# A nanobody against a TetR-like C-terminal domain

The nanobody covers a mostly helical face of a TetR-like C-terminal domain-containing protein from Bacillales, where a hydrophobic patch adjoins a strip of polar and charged side chains. Nothing here is measured experimentally: all structures and binding effects are computational predictions.

Target sequence: MRSIEEELIEKMMSTINISGEENILNELLKLILINKDLCKIIFNEKNSSHVLNTVLNSAHDITIAEIRRKLPNANETHLEYFFTYSTGGIIKVIRKWINDDMNIPTEEVVQILESMNVMSSQ

Starting nanobody: QVQLQESGGGLEQPGGSLRLSCATSGVSDYVNALGWYRQAPGKQRELVATFYGDRITYYADFVEGRFTISRDNAKNTVYLQMNGLRPEDTAVYYCHARQFDYRDNSHYNYWGQGTQVTVSS

A model of the two together, with the target as the first chain:
Amino acid sequence: MRSIEEELIEKMMSTINISGEENILNELLKLILINKDLCKIIFNEKNSSHVLNTVLNSAHDITIAEIRRKLPNANETHLEYFFTYSTGGIIKVIRKWINDDMNIPTEEVVQILESMNVMSSQ
Amino acid sequence: QVQLQESGGGLEQPGGSLRLSCATSGVSDYVNALGWYRQAPGKQRELVATFYGDRITYYADFVEGRFTISRDNAKNTVYLQMNGLRPEDTAVYYCHARQFDYRDNSHYNYWGQGTQVTVSS
């Protein structure tokens, strides 16, 4: 019998759509917003949830490919450290957004996260 | 015990087509990515196309719409349809599966033996 968290992970992974105009992160935020009551319970600051950790780490290869596009001269060790940094930051920003009652649109959350990554890559 | 077995490589002319197959066994429900990498001589292995979860597909920019990844879960097989082949597509193509176990934060990578694709110039 799967737990509620395992079912949510499977739903997020199977319904996320990657297109030229949208990325994995924006689709994840949309799924969180559609399921906001459940996500507020799962992702509160006292309930350490592995859902986001599992979903983001499952996209490791795609994320590394995107980081390499921004950092074409980075070696594998640097890409892995940047992945670790980026996923950790993304998880904490999403938790804040949820704790703030999702008070800004998903597109704005993505823009904020992307602006921070551009500043880091410079 | 995870096993990945590629087939379908070969020699083609520019503009030609090949279909790669990867038979999978022992792949658990926890496989998070299943797809294809390639490695040309003297270069690092690079992602070509992969499934993320069940349905989301990702293609590297160099694919430029020429390749299509698909899967048949009843046959435990993932495919790479390669059209519009170019000499720069010459490489060994590897089937790859990746798992992430949240309980110990471990990544597990599984690789096939590779299949050679050669596109004449």
């Amino acid at each position: 019998m799967r737990s509620i968290e395992e079912e949510l992970i499977e739903k997020m992974m199977s319904t996320i759509n990657i297109s030229g105009e949208e990325n994995i992160l924006n689709e994840l935020l949309k799924l969180i917003l559609i399921n906001k009551d459940l996500c507020k319970i799962i992702f509160n600051e006292k309930n350490s949830s592995h859902v986001l950790n599992t979903v983001l780490n499952s996209a490791h290869d795609i994320t590394i490919a995107e980081i390499r596009r921004k950092l074409p001269n980075a070696n594998e060790t640097h890409l892995e450290y940047f992945f670790t940094y980026s996923t950790g930051g993304i998880i904490k920003v999403i938790r804040k957004w949820i704790n703030d009652d999702m008070n800004i649109p998903t597109e704005e959350v993505v823009q904020i996260l992307e602006s921070m990554n551009v500043m880091s890559s410079q | 015990q995870v096993q990945l077995q590629e087939s379908g490589g070969g020699l083609e002319q520019p503009g030609g087509s090949l279909r790669l197959s990867c038979a999978t066994s022992g792949v658990s429900d926890y496989v998070n990515a299943l797809g294809w990498y390639r490695q040309a001589p003297g270069k690092q292995r690079e992602l070509v196309a992969t499934f993320y979860g069940d349905r989301i597909t990702y293609y590297a920019d160099f694919v430029e719409g020429r390749f299509t990844i698909s899967r048949d879960n009843a046959k435990n097989t993932v495919y790479l349809q390669m059209n519009g082949l170019r000499p720069e597509d010459t490489a060994v193509y590897y089937c790859h599966a990746r798992q992430f176990d949240y309980r110990d934060n471990s990544h597990y990578n599984y690789w096939g033996q590779g299949t050679q694709v050669t596109v004449s110039s």

Numbering is sequential along each chain and follows no antibody scheme. Initially, CDR2 covers the patch around target Ile62 and Ala65, CDR3 follows the strip from target His50 to Asp61, and CDR1 touches target Met13 and Ser58. Each variant is built on and compared with the template, the best design so far. All substitutions are in the binder.

## CDR2 and the hydrophobic patch

Binding to the target after Y58W is predicted to improve. Binder Trp58 lies against target Ile62 and Ala65, as the tyrosine did, and its larger ring probably covers these nonpolar side chains more fully. This variant becomes the template.

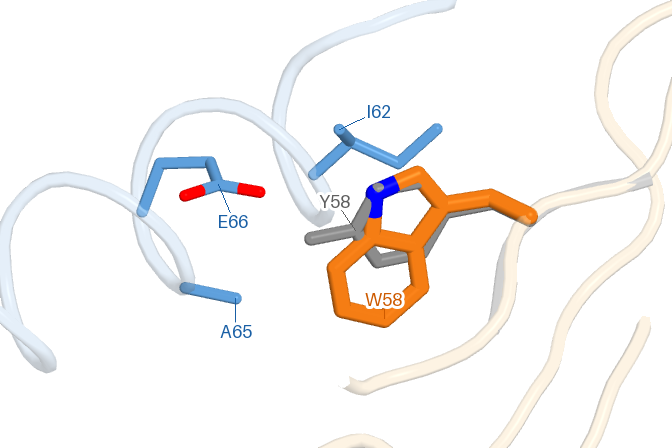
Y58W beside target Ile62, Ala65 and Glu66, with the old side chain in gray, the new one in orange and target residues in blue. Here and below, any dashes link polar atoms that lie close in one sampled model; only those that persist from model to model count as bonds in the text.

## CDR3 and the polar strip

The model suggests that N105W leaves affinity lower than before. Binder Asn105 hydrogen-bonds to target Asn53, whereas tryptophan finds no lasting contact. A small amide seems better matched to this polar partner, and Asn105 stays.

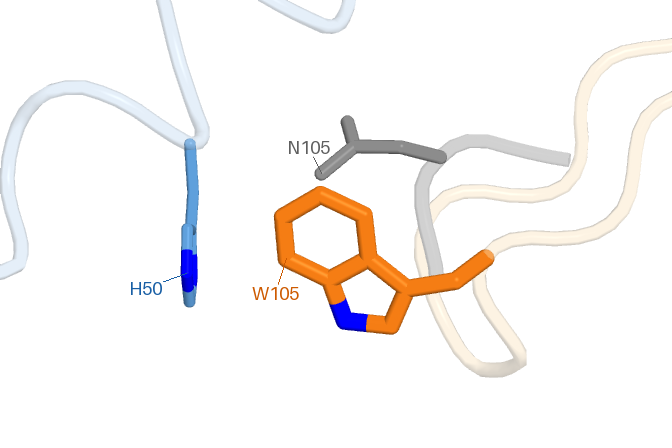
N105W near target His50.

For R98T, the model expects binding to fall sharply. Binder Arg98 forms a salt bridge with target Asp61, hydrogen-bonds to His60 and packs against both. Threonine has neither the reach nor the charge, which may be why the variant cannot be placed reliably on the target.

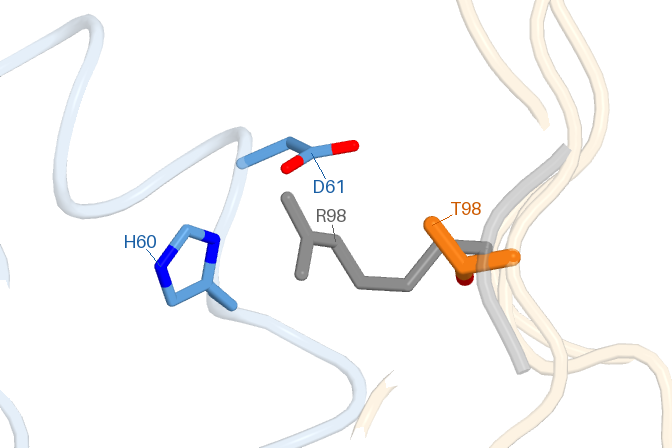
R98T overlaid on the template's pose, with target His60 and Asp61.

With F100L, predicted binding goes down steeply. Binder Phe100 rests on target Asn53, Thr54 and Asn57, while the leucine variant has no dependable pose. Keeping this side chain hydrophobic is evidently not enough, so the template retains phenylalanine.

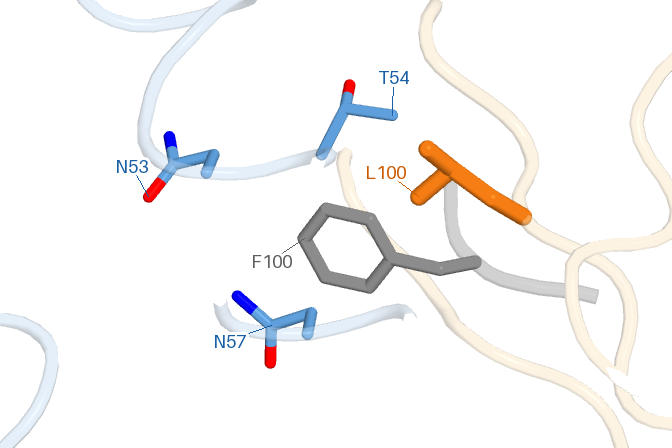
F100L overlaid on the template's pose, with target Asn53, Thr54 and Asn57.

The predicted outcome of H96K is essentially no change in affinity. Binder His96 only grazes target Asp61, and lysine makes a salt bridge to it. However, binder Arg98 loses its own bridge to that aspartate, and binder His107 loses its hydrogen bond to target Asn57. The new charge appears to trade one interaction for another, and is not kept.

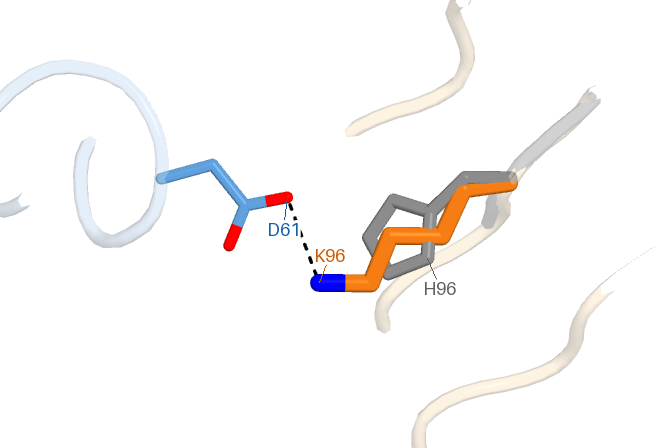
H96K beside target Asp61.

N105F gives a worse binder in the prediction. Phenylalanine leans on target Asn53 but cannot replace the hydrogen bond. As with tryptophan here, binder Leu47 also loses contact with target Ala65, and the template is unchanged.

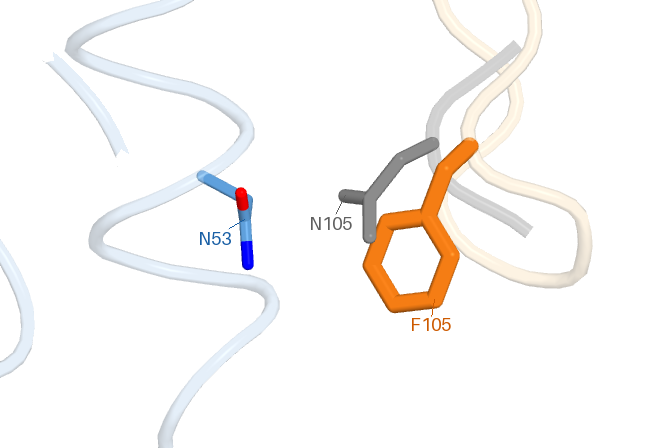
N105F beside target Asn53.

Binding after Y102N is computed to improve. Binder Tyr102 simply packs against target His50. Asparagine keeps that contact and adds hydrogen bonds to target His50, Asn53 and Thr54, although binder Phe100 slips off Thr54. An amide that both donates and accepts hydrogen bonds plausibly suits this polar end of the strip. Y102N joins the template.

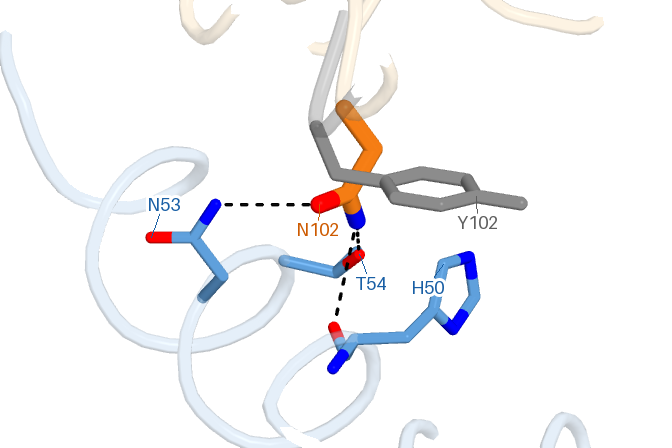
Y102N among target His50, Asn53 and Thr54.

## The loops around target Asn57 and Ser58

The model suggests that G53T together with F100A leaves affinity far lower than before. Binder Thr53 settles against target Met13, which glycine hardly reached. Binder Ala100 still touches target Asn57 but gives up Asn53, and binder Asn102 loses its hold on target His50. Reduced CDR3 coverage is a possible cause, but this pair cannot separate the two effects. Neither substitution is kept.

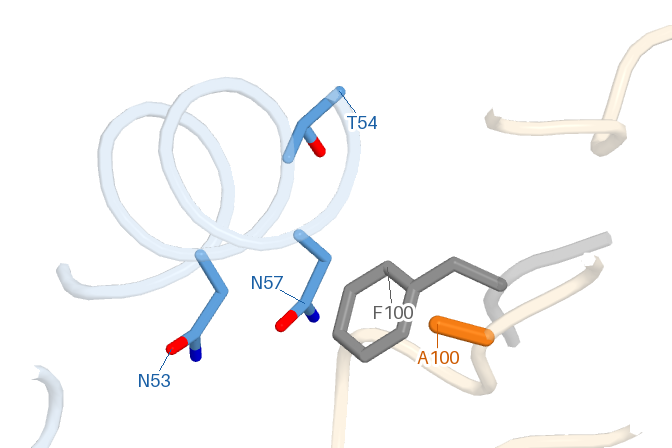
F100A with target Asn53, Thr54 and Asn57.

For A33R, the model expects a large fall in binding. Binder Ala33 only brushes target Asp61. Arginine might seem a natural partner for that acid, yet no credible pose emerges, perhaps because the long side chain lacks room. Alanine stays.

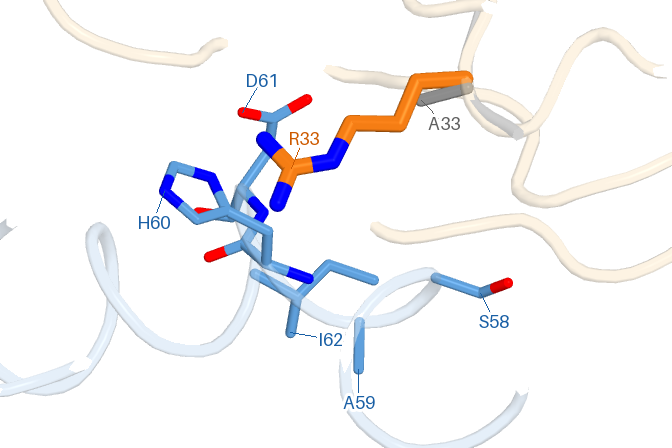
A33R overlaid on the template's pose, with target Ser58 through Ile62.

With N32K and F100I together, predicted binding goes up. Binder Lys32 packs on target Ser58 without the hydrogen bond asparagine made, and binder Ile100 keeps target Asn57 but leaves Asn53. Elsewhere, binder Tyr52 gains a hydrogen bond to the backbone of target Asn17 and binder Asn105 packs on target Asn53, while binder Asn102 loses its bonds to target His50 and Asn53. These mixed changes do not clearly explain the gain, and neither substitution can be credited alone. Both enter the template.

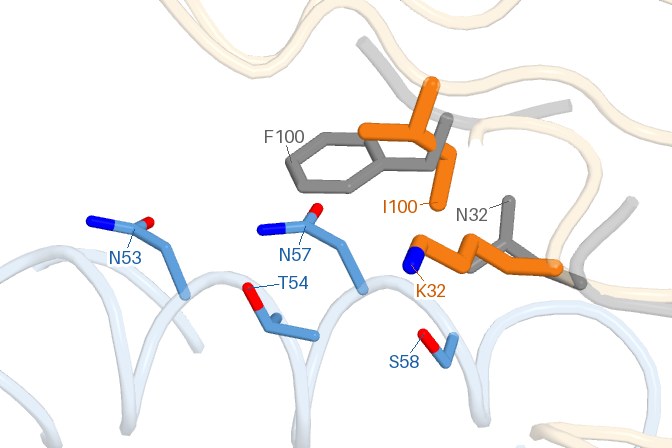
F100I and N32K with target Asn53, Thr54, Asn57 and Ser58.

## CDR2 from target Glu10 to Ala65

The predicted outcome of Y52F is about the same affinity. Binder Tyr52 hydrogen-bonds to the backbone of target Met13 and Asn17 and packs against these residues, Ala59 and Ile62. Phenylalanine gives up the bonds and lies against target Met13, Ile18, Ser58, Ala59 and Ile62, while binder Arg55 loses its salt bridge to target Glu10. Packing may offset the lost polar contacts. Tyrosine is retained.

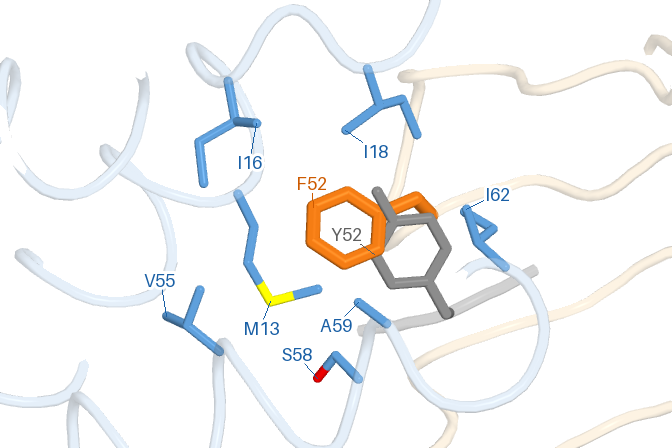
Y52F among target Met13, Ile18, Ser58, Ala59 and Ile62.

W58Y, a return to the starting residue, gives a much worse binder in the prediction. With tryptophan no longer covering target Ile62 and Ala65, the pose becomes uncertain. This supports keeping the larger ring, though the contacts do not explain why the drop is so large when the starting design tolerated tyrosine.

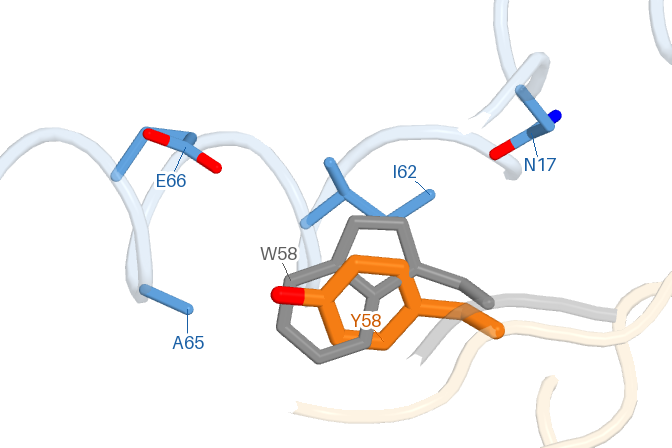
W58Y with target Asn17, Ile62, Ala65 and Glu66.

Binding after R55Y combined with R98Q is predicted to be greatly reduced. In the template, binder Arg55 pairs with target Glu10, despite the nearby like charge of target Arg2, and binder Arg98 pairs with target Asp61. The neutral replacements can form neither salt bridge, and the model finds no reliable complex. The share of each substitution is unknown, and both arginines stay.

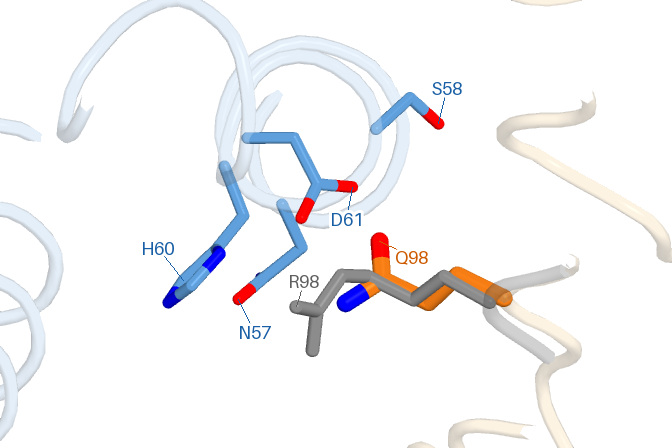
R98Q overlaid on the template's pose, with target Asn57, Ser58, His60 and Asp61.

## CDR3 and CDR2 along the central helix

The model suggests that N109D leaves affinity far lower than before. Binder Asn109 has no persistent target contact, yet the aspartate variant lacks a trustworthy pose. The contacts offer no explanation, though the added negative charge might disturb CDR3. The substitution is dropped.

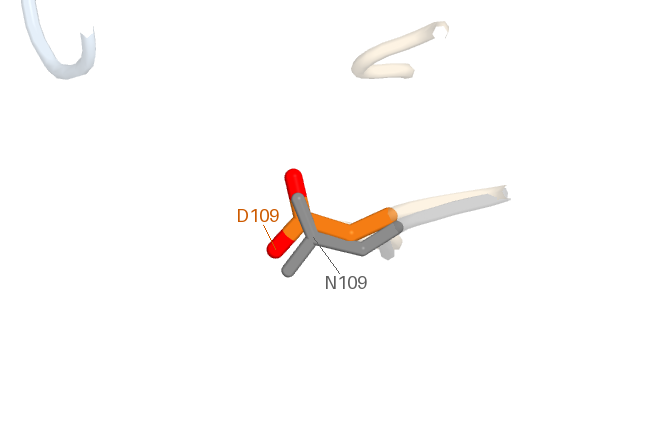
N109D overlaid on the template's pose, with no target residue close enough to be drawn.

For Y52R, the model expects binding to hold. Like tyrosine, binder Arg52 packs on target Met13, Ala59 and Ile62. It hydrogen-bonds to the backbone of target Met13, Val55 and Ser58, and also to Asn17, without a predicted gain. Tyrosine, phenylalanine and arginine fare alike, suggesting that filling this space matters more than any particular bond. The template keeps Tyr52.

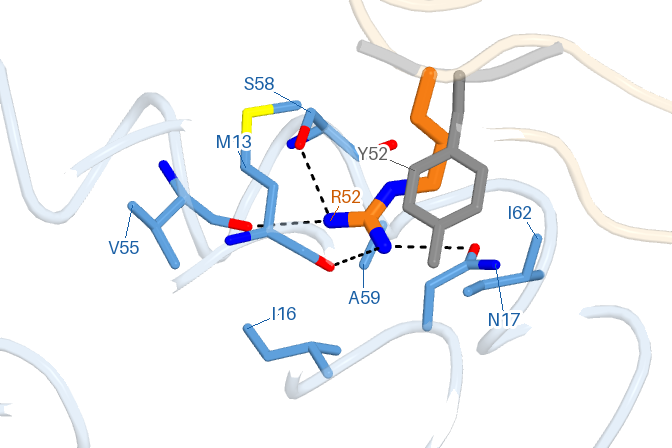
Y52R among target Met13, Asn17, Val55, Ser58, Ala59 and Ile62.

With R98L, predicted binding goes down sharply. Leucine offers nonpolar bulk but cannot reproduce arginine's hydrogen bond to target His60 or its salt bridge to target Asp61, and no convincing pose results. Every replacement tried here removes the long, positively charged side chain, which points to that as the requirement. Arg98 remains.

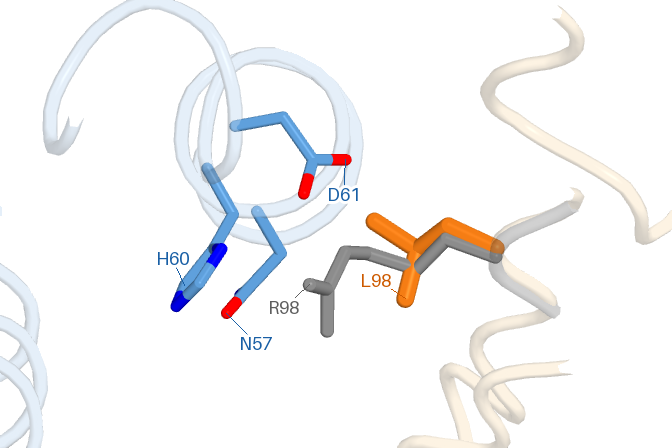
R98L overlaid on the template's pose, with target Asn57, His60 and Asp61.

The predicted outcome of H107L is a large loss of affinity. Binder His107 hydrogen-bonds to target Asn57 and packs against Asn57 and His60. The leucine variant has no well-defined pose, probably because it lacks the flat, polar ring that does both jobs. Histidine is kept.

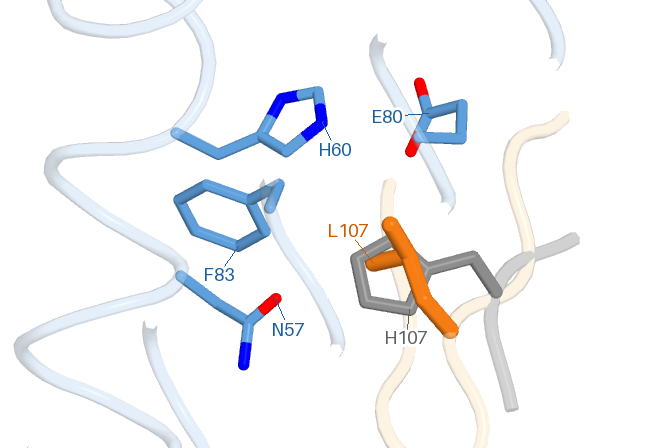
H107L with target Asn57, His60, Glu80 and Phe83.

I100A gives a far worse binder in the prediction. Binder Ile100 rests on target Asn57, and trimming it to alanine leaves the model unsure of the pose. Since leucine also fared poorly on an earlier template, shape and neighboring residues probably matter along with size. Isoleucine stays.

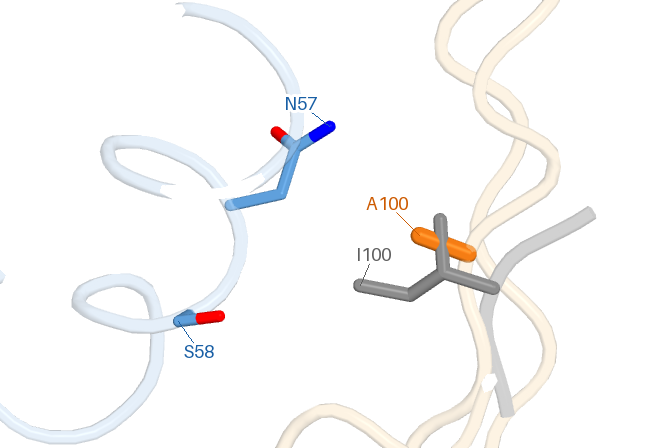
I100A with target Asn57 and Ser58.

## The whole interface

The best design carries N32K, Y58W, F100I and Y102N. It is predicted to bind far better than the starting nanobody, with moderate confidence in the modelled interface.

Final nanobody: QVQLQESGGGLEQPGGSLRLSCATSGVSDYVKALGWYRQAPGKQRELVATFYGDRITWYADFVEGRFTISRDNAKNTVYLQMNGLRPEDTAVYYCHARQIDNRDNSHYNYWGQGTQVTVSS

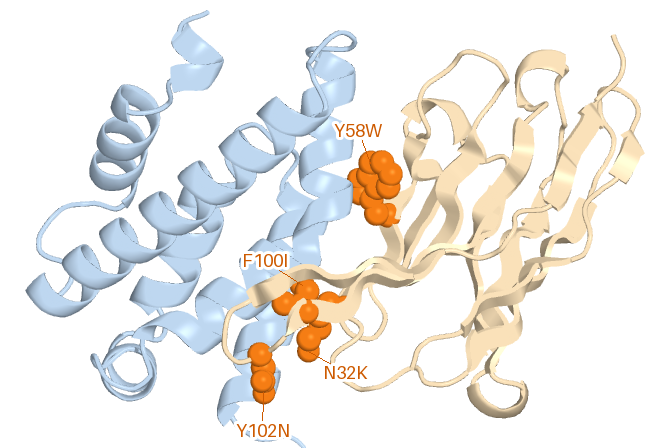
The final complex, with the target in pale blue, the binder in pale orange and side chains that differ from the start as orange spheres.

The predictions favor a binder that covers the hydrophobic patch and meets the polar strip with matching polar groups. Tryptophan at binder position 58 suits target Ile62 and Ala65. Arginine at 98 serves target His60 and Asp61, and histidine at 107 serves target Asn57 and His60. Binder position 100 does well with phenylalanine or, alongside Lys32, isoleucine against target Asn57. Asparagine is preferred to the aromatic residues tried at binder positions 102 and 105, near target Asn53, while position 52 accepts several large side chains.

The same predictions argue against neutral replacements for binder Arg98, leucine or alanine at 100, leucine at 107, arginine at 33 and aspartate at 109. Lysine at 96 brings no expected benefit, apparently because target Asp61 already has a partner in binder Arg98.